# Designing a minibinder against a Campylobacter Lcl C-terminal domain protein

The binder covers a surface where aspartate-bearing loops and an exposed phenylalanine adjoin strands carrying two tryptophans. This surface belongs to an Lcl C-terminal domain-containing protein from Campylobacter. All structures and binding outcomes here are computed, not measured.

Target sequence: MTKFTSALLACLLCSSAAFGFDPIGFIKKTVSDEGDITAGFDRNNRLGVVKDDVYKLMWQDSYGKDMSPLVIPSIEEQNSHDKLVTYAEAVRYCDDLNFAGFDDWRLPTVNELLSITDDTRFNPAINKAFKNVAYKINDKGEKIYGRYWSSTKYADDSSNAWFVNFRDGDGDWSDISLRYFVRCVRQY

Starting binder: MTKREREEAARDLVRMHRDLGDPDNEMSPEDKRAQAKKARETMRKLMTPEGQAELARQKRKAQ

Backbone model:
């Protein structure tokens, strides 16, 4: 028992050399997977969803034409975008969503949205498993990744709610009449 | 956190959010990521009733 670790390493090296097994590739995959075992995201490309096995959450990551991440707002479009929704519209969109064979979608809490951020990235500061992240175009023609409503109200104040800005991966709150993007979630 | 520390943190957070969104910002991608991380840490420190009230005040002041 005291030599358990040494025997494991020696066994791997001996076995792999004989049969064309790639122990370095296996070790890299095992370490990477084990290093991400409890916090990994897994995208299903056919369904357009991302699963989080830590919190047992499933995220919407595919949209119809009218809700696709876009684009190129003129100033007029920024003020009246039908792809951008008020807080109430965001709640209703998720509650009414039938997607990927499920109908129990909801607007995520701010903590749930923060859980998909990636602090090693910027603009967008979101886990790379997510392929459909909304952005606006600024005056220099640059993509600025967008703000997403959460269901979390600011301190019981019904006139403000939290959002997450995936430009920098931070939460803030704003007037519920403003228009942001929406990403629905469900518990599985 | 003291009142002065709270006021400074809230002012700094408003500034950091503004700077990260400024198209003329010439920070490197690495420095932007570091500032975004610092902004998130600052927000966590302000997640008290007093901190949120001060942040709301600083946001109005910056308008």
């Amino acid at each position: 028992m005291t030599k358990f670790t040494s025997a494991l390493l020696a066994c791997l090296l001996c076995s792999s050399a004989a049969f064309g097994f790639d122990p370095i590739g296996f070790i890299k995959k095992t370490v990477s997977d084990e290093g991400d075992i409890t916090a990994g995201f897994d995208r299903n490309n056919r369904l357009g969803v991302v699963k989080d096995d830590v919190y047992k959450l499933m995220w919407q990551d595919s949209y119809g034409k009218d809700m696709s991440p876009l684009v190129i707002p003129s100033i007029e479009e920024q003020n009246s975008h039908d792809k951008l929704v008020t807080y109430a519209e965001a709640v209703r969109y998720c509650d009414d969503l039938n997607f990927a064979g499920f109908d129990d979608w909801r607007l995520p809490t701010v903590n749930e949205l923060l859980s998909i951020t990636d602090d090693t990235r910027f603009n967008p500061a979101i886990n790379k498993a997510f392929k459909n992240v909304a952005y606006k175009i600024n005056d220099k023609g640059e993509k600025i990744y967008g703000r997403y409503w959460s269901s979390t109200k600011y301190a019981d104040d019904s006139s403000n709610a939290w959002f997450v800005n995936f430009r920098d991966g931070d939460g803030d709150w704003s007037d519920i009449s403003l228009r942001y993007f929406v990403r629905c979630v469900r518990q599985y | 956190m003291t009142k002065r520390e709270r006021e400074e943190a809230a002012r700094d957070l408003v500034r950091m959010h503004r700077d990260l969104g400024d198209p003329d910002n010439e920070m490197s991608p690495e420095d932007k990521r570091a500032q975004a991380k610092k902004a998130r840490e600052t927000m966590r420190k302000l997640m008290t009733p007093e901190g949120q009230a001060e942040l709301a005040r600083q946001k109005r002041k910056a308008q």

The binder has three helices and 63 residues. Every mutation is in the binder, and residues numbered above 63 always belong to the target. Each candidate is built from and compared with the reference, the best design so far, which is initially the starting binder.

1. H17->Q replaces a helix 1 histidine that hydrogen-bonds to target D170. The model finds essentially no difference, so the reference stands. Glutamine keeps that bond and adds one to the backbone of G171, while binder K59 loses its backbone bond to W173. Either polar side chain seems adequate beside D170.

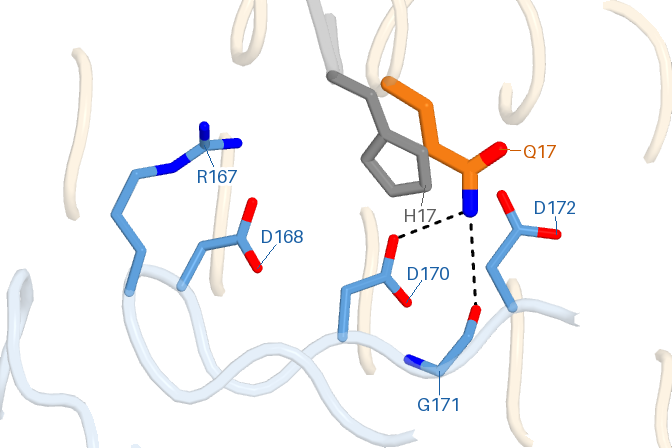
H17->Q near R167, D168 and D170 to D172, with the old side chain gray, the new one orange and target residues blue. Throughout, dashed lines are the polar contacts of just the one model drawn; some don't hold up in repeat predictions, and the text doesn't count them.

2. K59->R changes a helix 3 lysine that forms a salt bridge with D172, rests against W173 and hydrogen-bonds to its backbone. The mutation is expected to hurt and is dropped. Arginine retains the bridge and packing but not the backbone bond. Candidate 1 loses that bond harmlessly, so the bulkier charged group may simply fit less well.

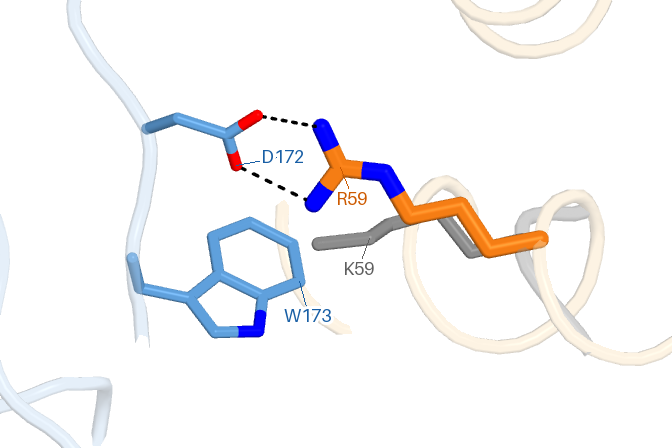
K59->R beside target D172 and W173, with the old binder laid onto the new pose.

3. P23->F replaces a loop proline that touches target K140 and bonds to it through the backbone. The result is a predicted loss, and proline stays. Phenylalanine finds no lasting partner. Proline's ring restricts the backbone, and may be what holds this loop toward K140.

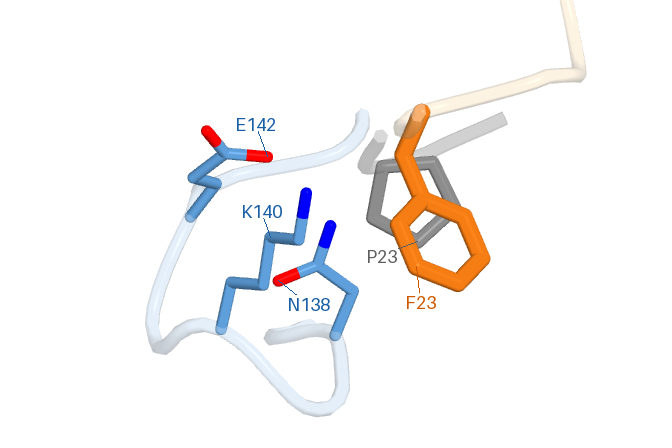
P23->F with target N138, K140 and E142.

4. L13->T alters a helix 1 leucine that only grazes D170. By the model, this candidate is far less likely to bind, and it is set aside. It has no reliable placement on the target. The contacts do not explain this, though threonine, a poorer helix former, might disturb the binder's own fold.

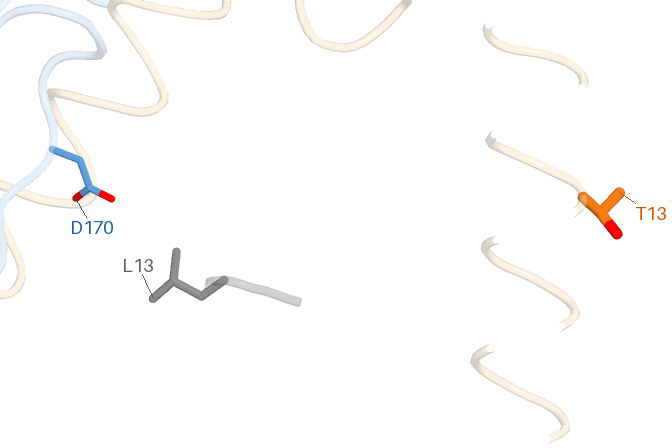
L13->T near target D170, laid onto the earlier design's pose.

5. H17->Q returns at the D170 contact, together with P29->I at a helix 2 proline with no regular target partner. The pair brings a predicted gain and becomes the reference. Q17 keeps the D170 bond, and I29 lies against F122. Since H17->Q alone is neutral, isoleucine probably supplies the benefit, setting a nonpolar side chain against an exposed aromatic ring.

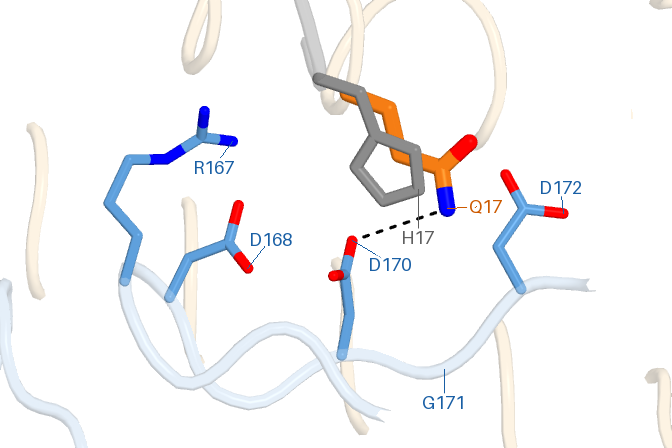
H17->Q among target R167, D168 and D170 to D172.

6. G21->K and M43->R change a helix 1 glycine that skims R167 and a helix 2 methionine nestled against L114, W162 and G171. A large predicted loss follows, and neither is kept. The model cannot settle on a bound arrangement. Positive charge could be unwelcome both beside R167 and in methionine's largely nonpolar niche, and the pair does not separate these effects.

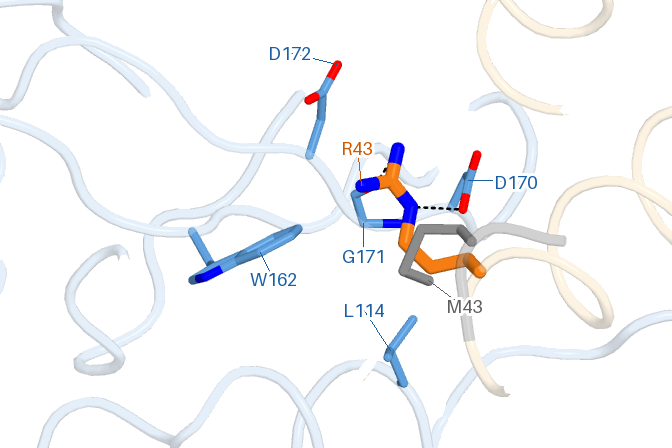
M43->R with target L114, W162 and D170 to D172.

7. Q17->M replaces the glutamine bonded to D170, and K37->G removes a helix 2 side chain lying against D119. Together they are expected to hurt badly, so the reference is unchanged. No dependable complex emerges. Methionine cannot donate glutamine's hydrogen bond, and glycine tends to loosen helices, so either could be responsible.

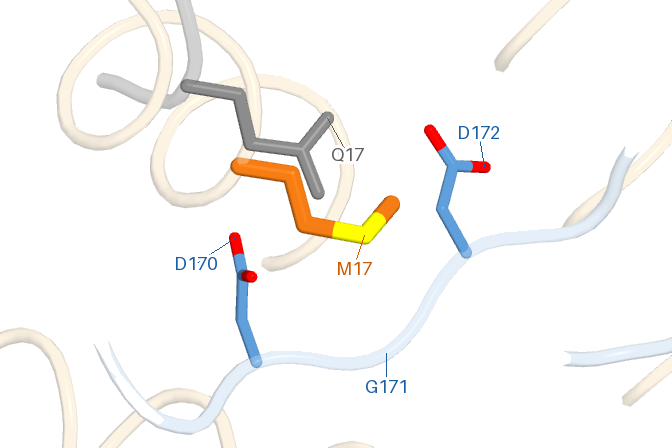
Q17->M beside target D170, G171 and D172.

8. M43->E revisits the methionine touching L114, W162 and G171, while A53->W enlarges a helix 3 residue at the fringe of Y154. The model rates binding much less likely, and both are discarded. The binder's position becomes uncertain. As in candidate 6, burying a charge at position 43 may be costly, although the tryptophan could also crowd the interface.

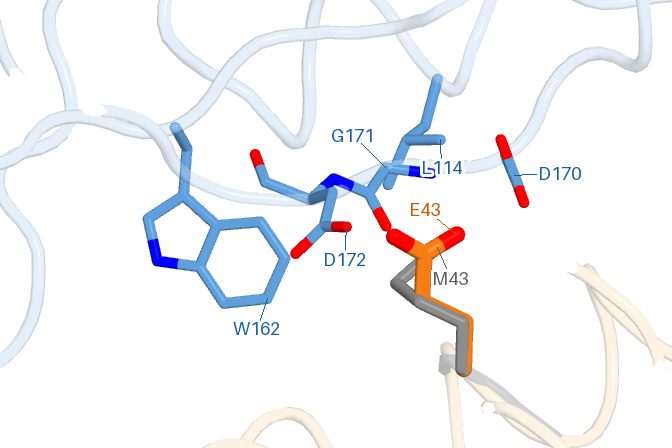
M43->E near target L114, W162 and D170 to D172, laid onto the earlier design's pose.

9. R33->K and R44->L replace two helix 2 arginines. R33 contacts T120, R121 and F122 and bonds to the T120 backbone, whereas R44 only brushes L114, T117 and D119. The combination is expected to help, and both enter the reference. K33 touches just R121, L44 grazes L114, and binder R40 loses a salt bridge to D119. These thinner contacts do not explain the gain, and neither mutation can be credited alone.

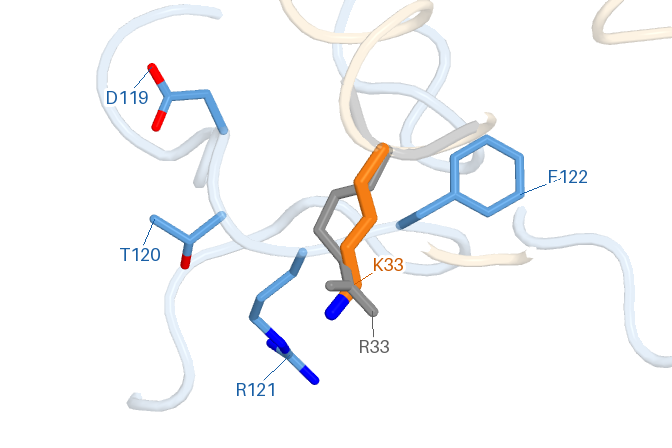
R33->K alongside target D119, T120, R121 and F122.

10. G21->W puts a large aromatic side chain where glycine scarcely reaches R167. This candidate is more likely to bind, by the model, and takes over as the reference. Tryptophan lies against I144, R167 and D168 and hydrogen-bonds to D168. Binder L20 gains a backbone bond to R167, and K33 bonds to the T120 backbone. The indole probably suits this mixed patch because it offers both a broad nonpolar face and a hydrogen-bond donor.

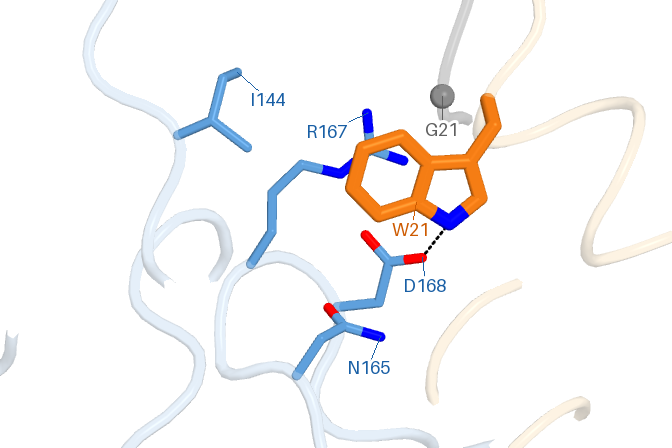
G21->W with target I144, N165, R167 and D168.

11. A36->L enlarges a helix 2 alanine tucked against F122 and D168. Its companion, Q52->L, replaces a helix 3 glutamine that touches Y154 and bonds to W162 and the A155 backbone. The predicted loss is large, and neither is retained. The binder docks differently, with L36 on L114 and S115 and L52 lacking a steady partner. Crowding at 36, lost hydrogen bonds at 52, or both may displace it.

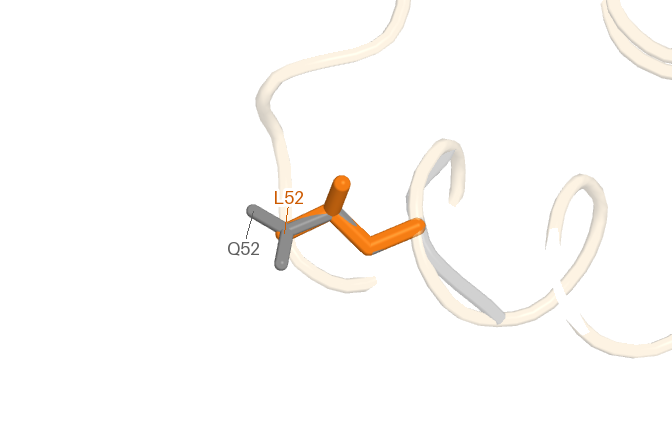
Q52->L, with the old binder laid onto the new pose and no target residue near enough to draw.

12. R40->E reverses the charge of a helix 2 arginine that, in the current reference, pairs with D119, bonds to the D168 and G169 backbones, and touches L114 and T117. K59->R accompanies it at the D172 and W173 contact. Computed binding becomes far less likely, and the reference holds. No convincing placement is found. Glutamate would plausibly repel the nearby aspartates, but K59->R carries a predicted cost of its own.

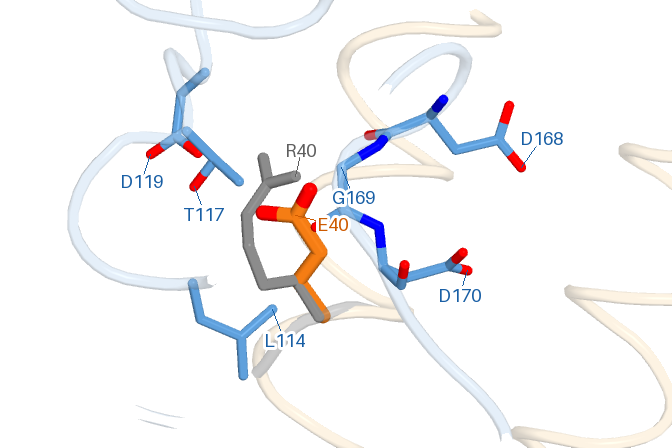
R40->E near target L114, T117, D119 and D168 to D170, laid onto the earlier design's pose.

13. W21->K exchanges the tryptophan covering I144, R167 and D168 for lysine. The model predicts a loss, so tryptophan remains. The ring's contacts vanish, and lysine sits near the similarly charged R147, suggesting repulsion as well as lost packing. This binder still docks, which hints that M43->R is the greater problem in candidate 6, although the backgrounds differ.

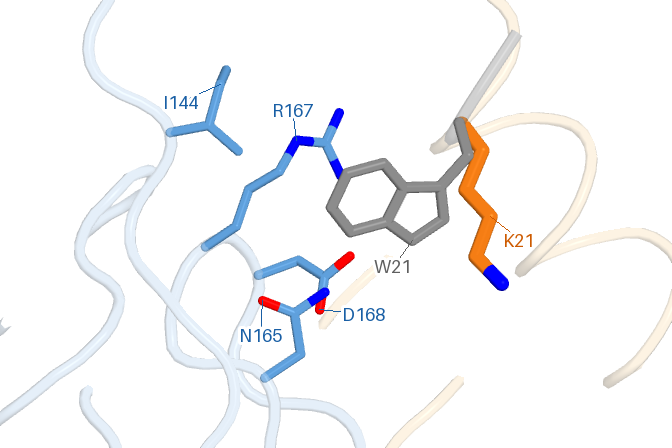
W21->K with target I144, N165, R167 and D168.

14. K32->A shortens a helix 2 lysine resting on F122, and K59->L removes the charge from the residue engaging D172 and W173. The pair is expected to hurt greatly and is left behind. In a changed binding arrangement, A32 meets L114 and L59 has no consistent contact. Weakening both ends of the interface may let the binder shift, but each mutation's share is unknown.

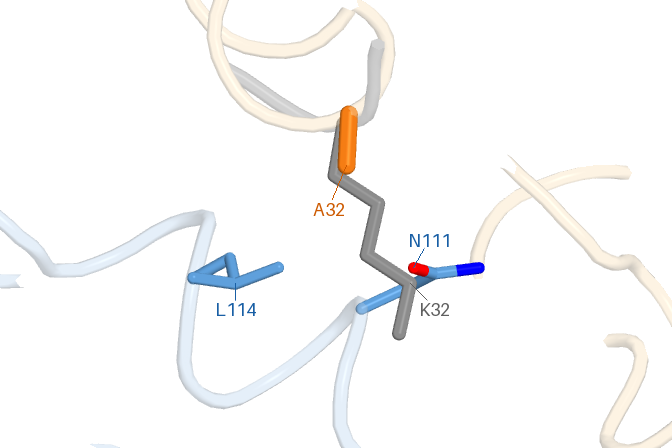
K32->A near target N111 and L114, with the old binder laid onto the new pose.

15. R40->I, made alone, replaces the arginine linking D119 to the backbones of D168 and G169. It produces a large predicted loss, and arginine is kept. The model no longer places the binder with confidence. Isoleucine offers neither the reach, the charge nor the side-chain donors of arginine. With candidate 12, this suggests that the polar network is central and that nonpolar bulk cannot stand in for it.

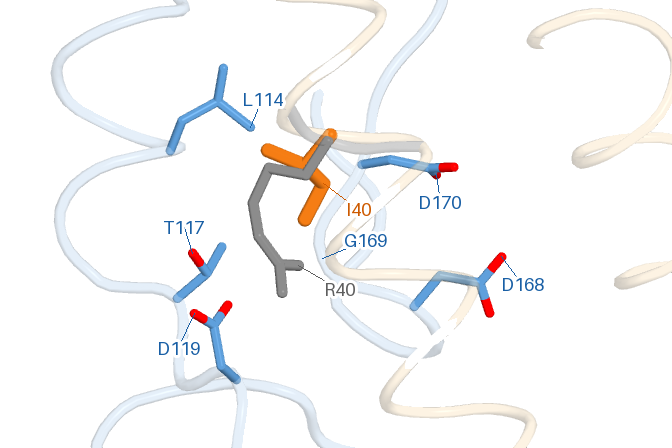
R40->I near target L114, T117, D119 and D168 to D170, laid onto the earlier design's pose.

16. K32->R and K33->R change neighboring lysines that both touch F122, with K33 also engaging T120 and R121. By the model, binding is much less likely, and the lysines stay. R33 reproduces the K33 contacts. R32 gains a salt bridge to D168 but approaches the positive R167, while binder W21 shifts toward F163 and D170, giving up its R167 packing and D168 bond. K32->R is thus the likelier cause, though it is not tested alone.

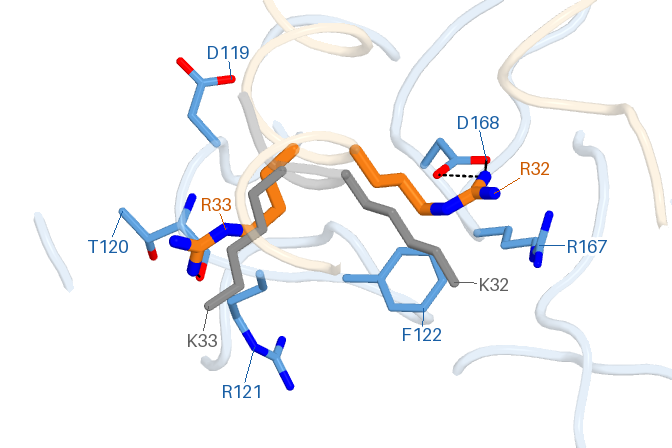
K32->R and K33->R with target D119 to F122, R167 and D168.

17. Q17->K adds charge where glutamine bonds to D170 and the G171 backbone, and K37->E reverses the charge beside D119. The outcome is a large predicted loss, so neither carries forward. The binder relocates, with K17 bridging D119 and D170 and E37 just brushing target L8. Repulsion between E37 and D119 could drive the move, as could lysine's attraction to the aspartates. New salt bridges need not mean a better complex.

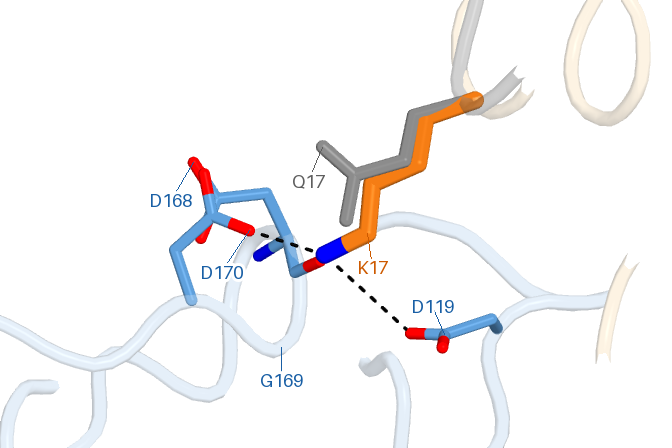
Q17->K near target D119 and D168 to D170, with the old binder laid onto the new pose.

18. K59->Q substitutes a neutral amide for the lysine that pairs with D172 and rests on W173. This is expected to hurt severely, and the reference is retained. No well-defined complex remains. Charge probably matters most here, since arginine keeps the salt bridge at a smaller predicted cost, while both candidates with an uncharged residue at 59 fare much worse.

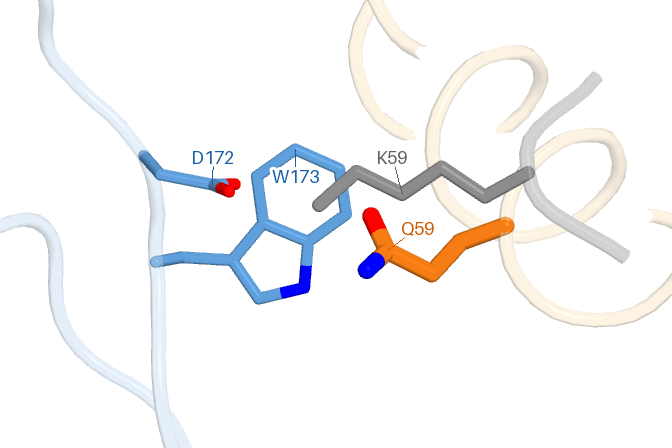
K59->Q beside target D172 and W173.

The best design overall is candidate 10, which carries H17->Q, G21->W, P29->I, R33->K and R44->L. By the model, it is far more likely to bind than the starting binder, and its interface is predicted with confidence.

Final binder: MTKREREEAARDLVRMQRDLWDPDNEMSIEDKKAQAKKARETMLKLMTPEGQAELARQKRKAQ

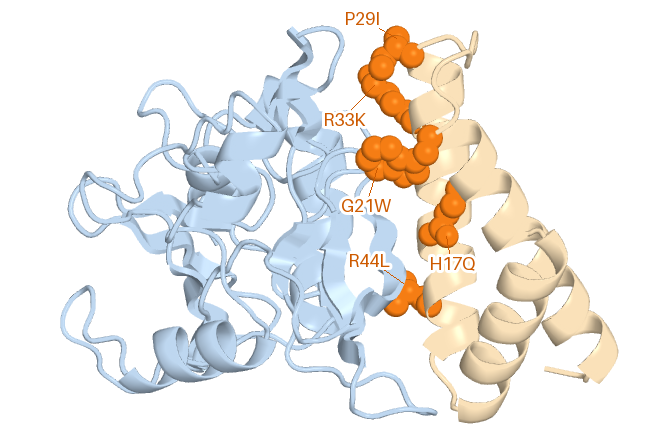
The final complex, with the target pale blue, the binder pale orange and side chains that differ from the start as orange spheres.

Against this target, the predictions favor two positive anchors on the binder: arginine at 40, reaching D119 and the backbones of D168 and G169, and lysine at 59, meeting D172 and W173. They also favor tryptophan at 21 over I144, R167 and D168, and probably a nonpolar side chain such as isoleucine at 29 against F122. Position 17 accepts histidine or glutamine as a partner for D170, while L13 and P23 are best kept.

Evidence from paired mutations is less certain, but it supports methionine at 43 against L114 and W162, a small residue at 36, glutamine at 52, leucine at 44 and lysines at 32, 33 and 37. The predictions argue against neutralizing either anchor or putting lysine at 21, and more tentatively against charge at 43 or an acid facing D119. Even swapping lysine for arginine deserves caution, because the modelled interface appears sensitive to shape as well as charge.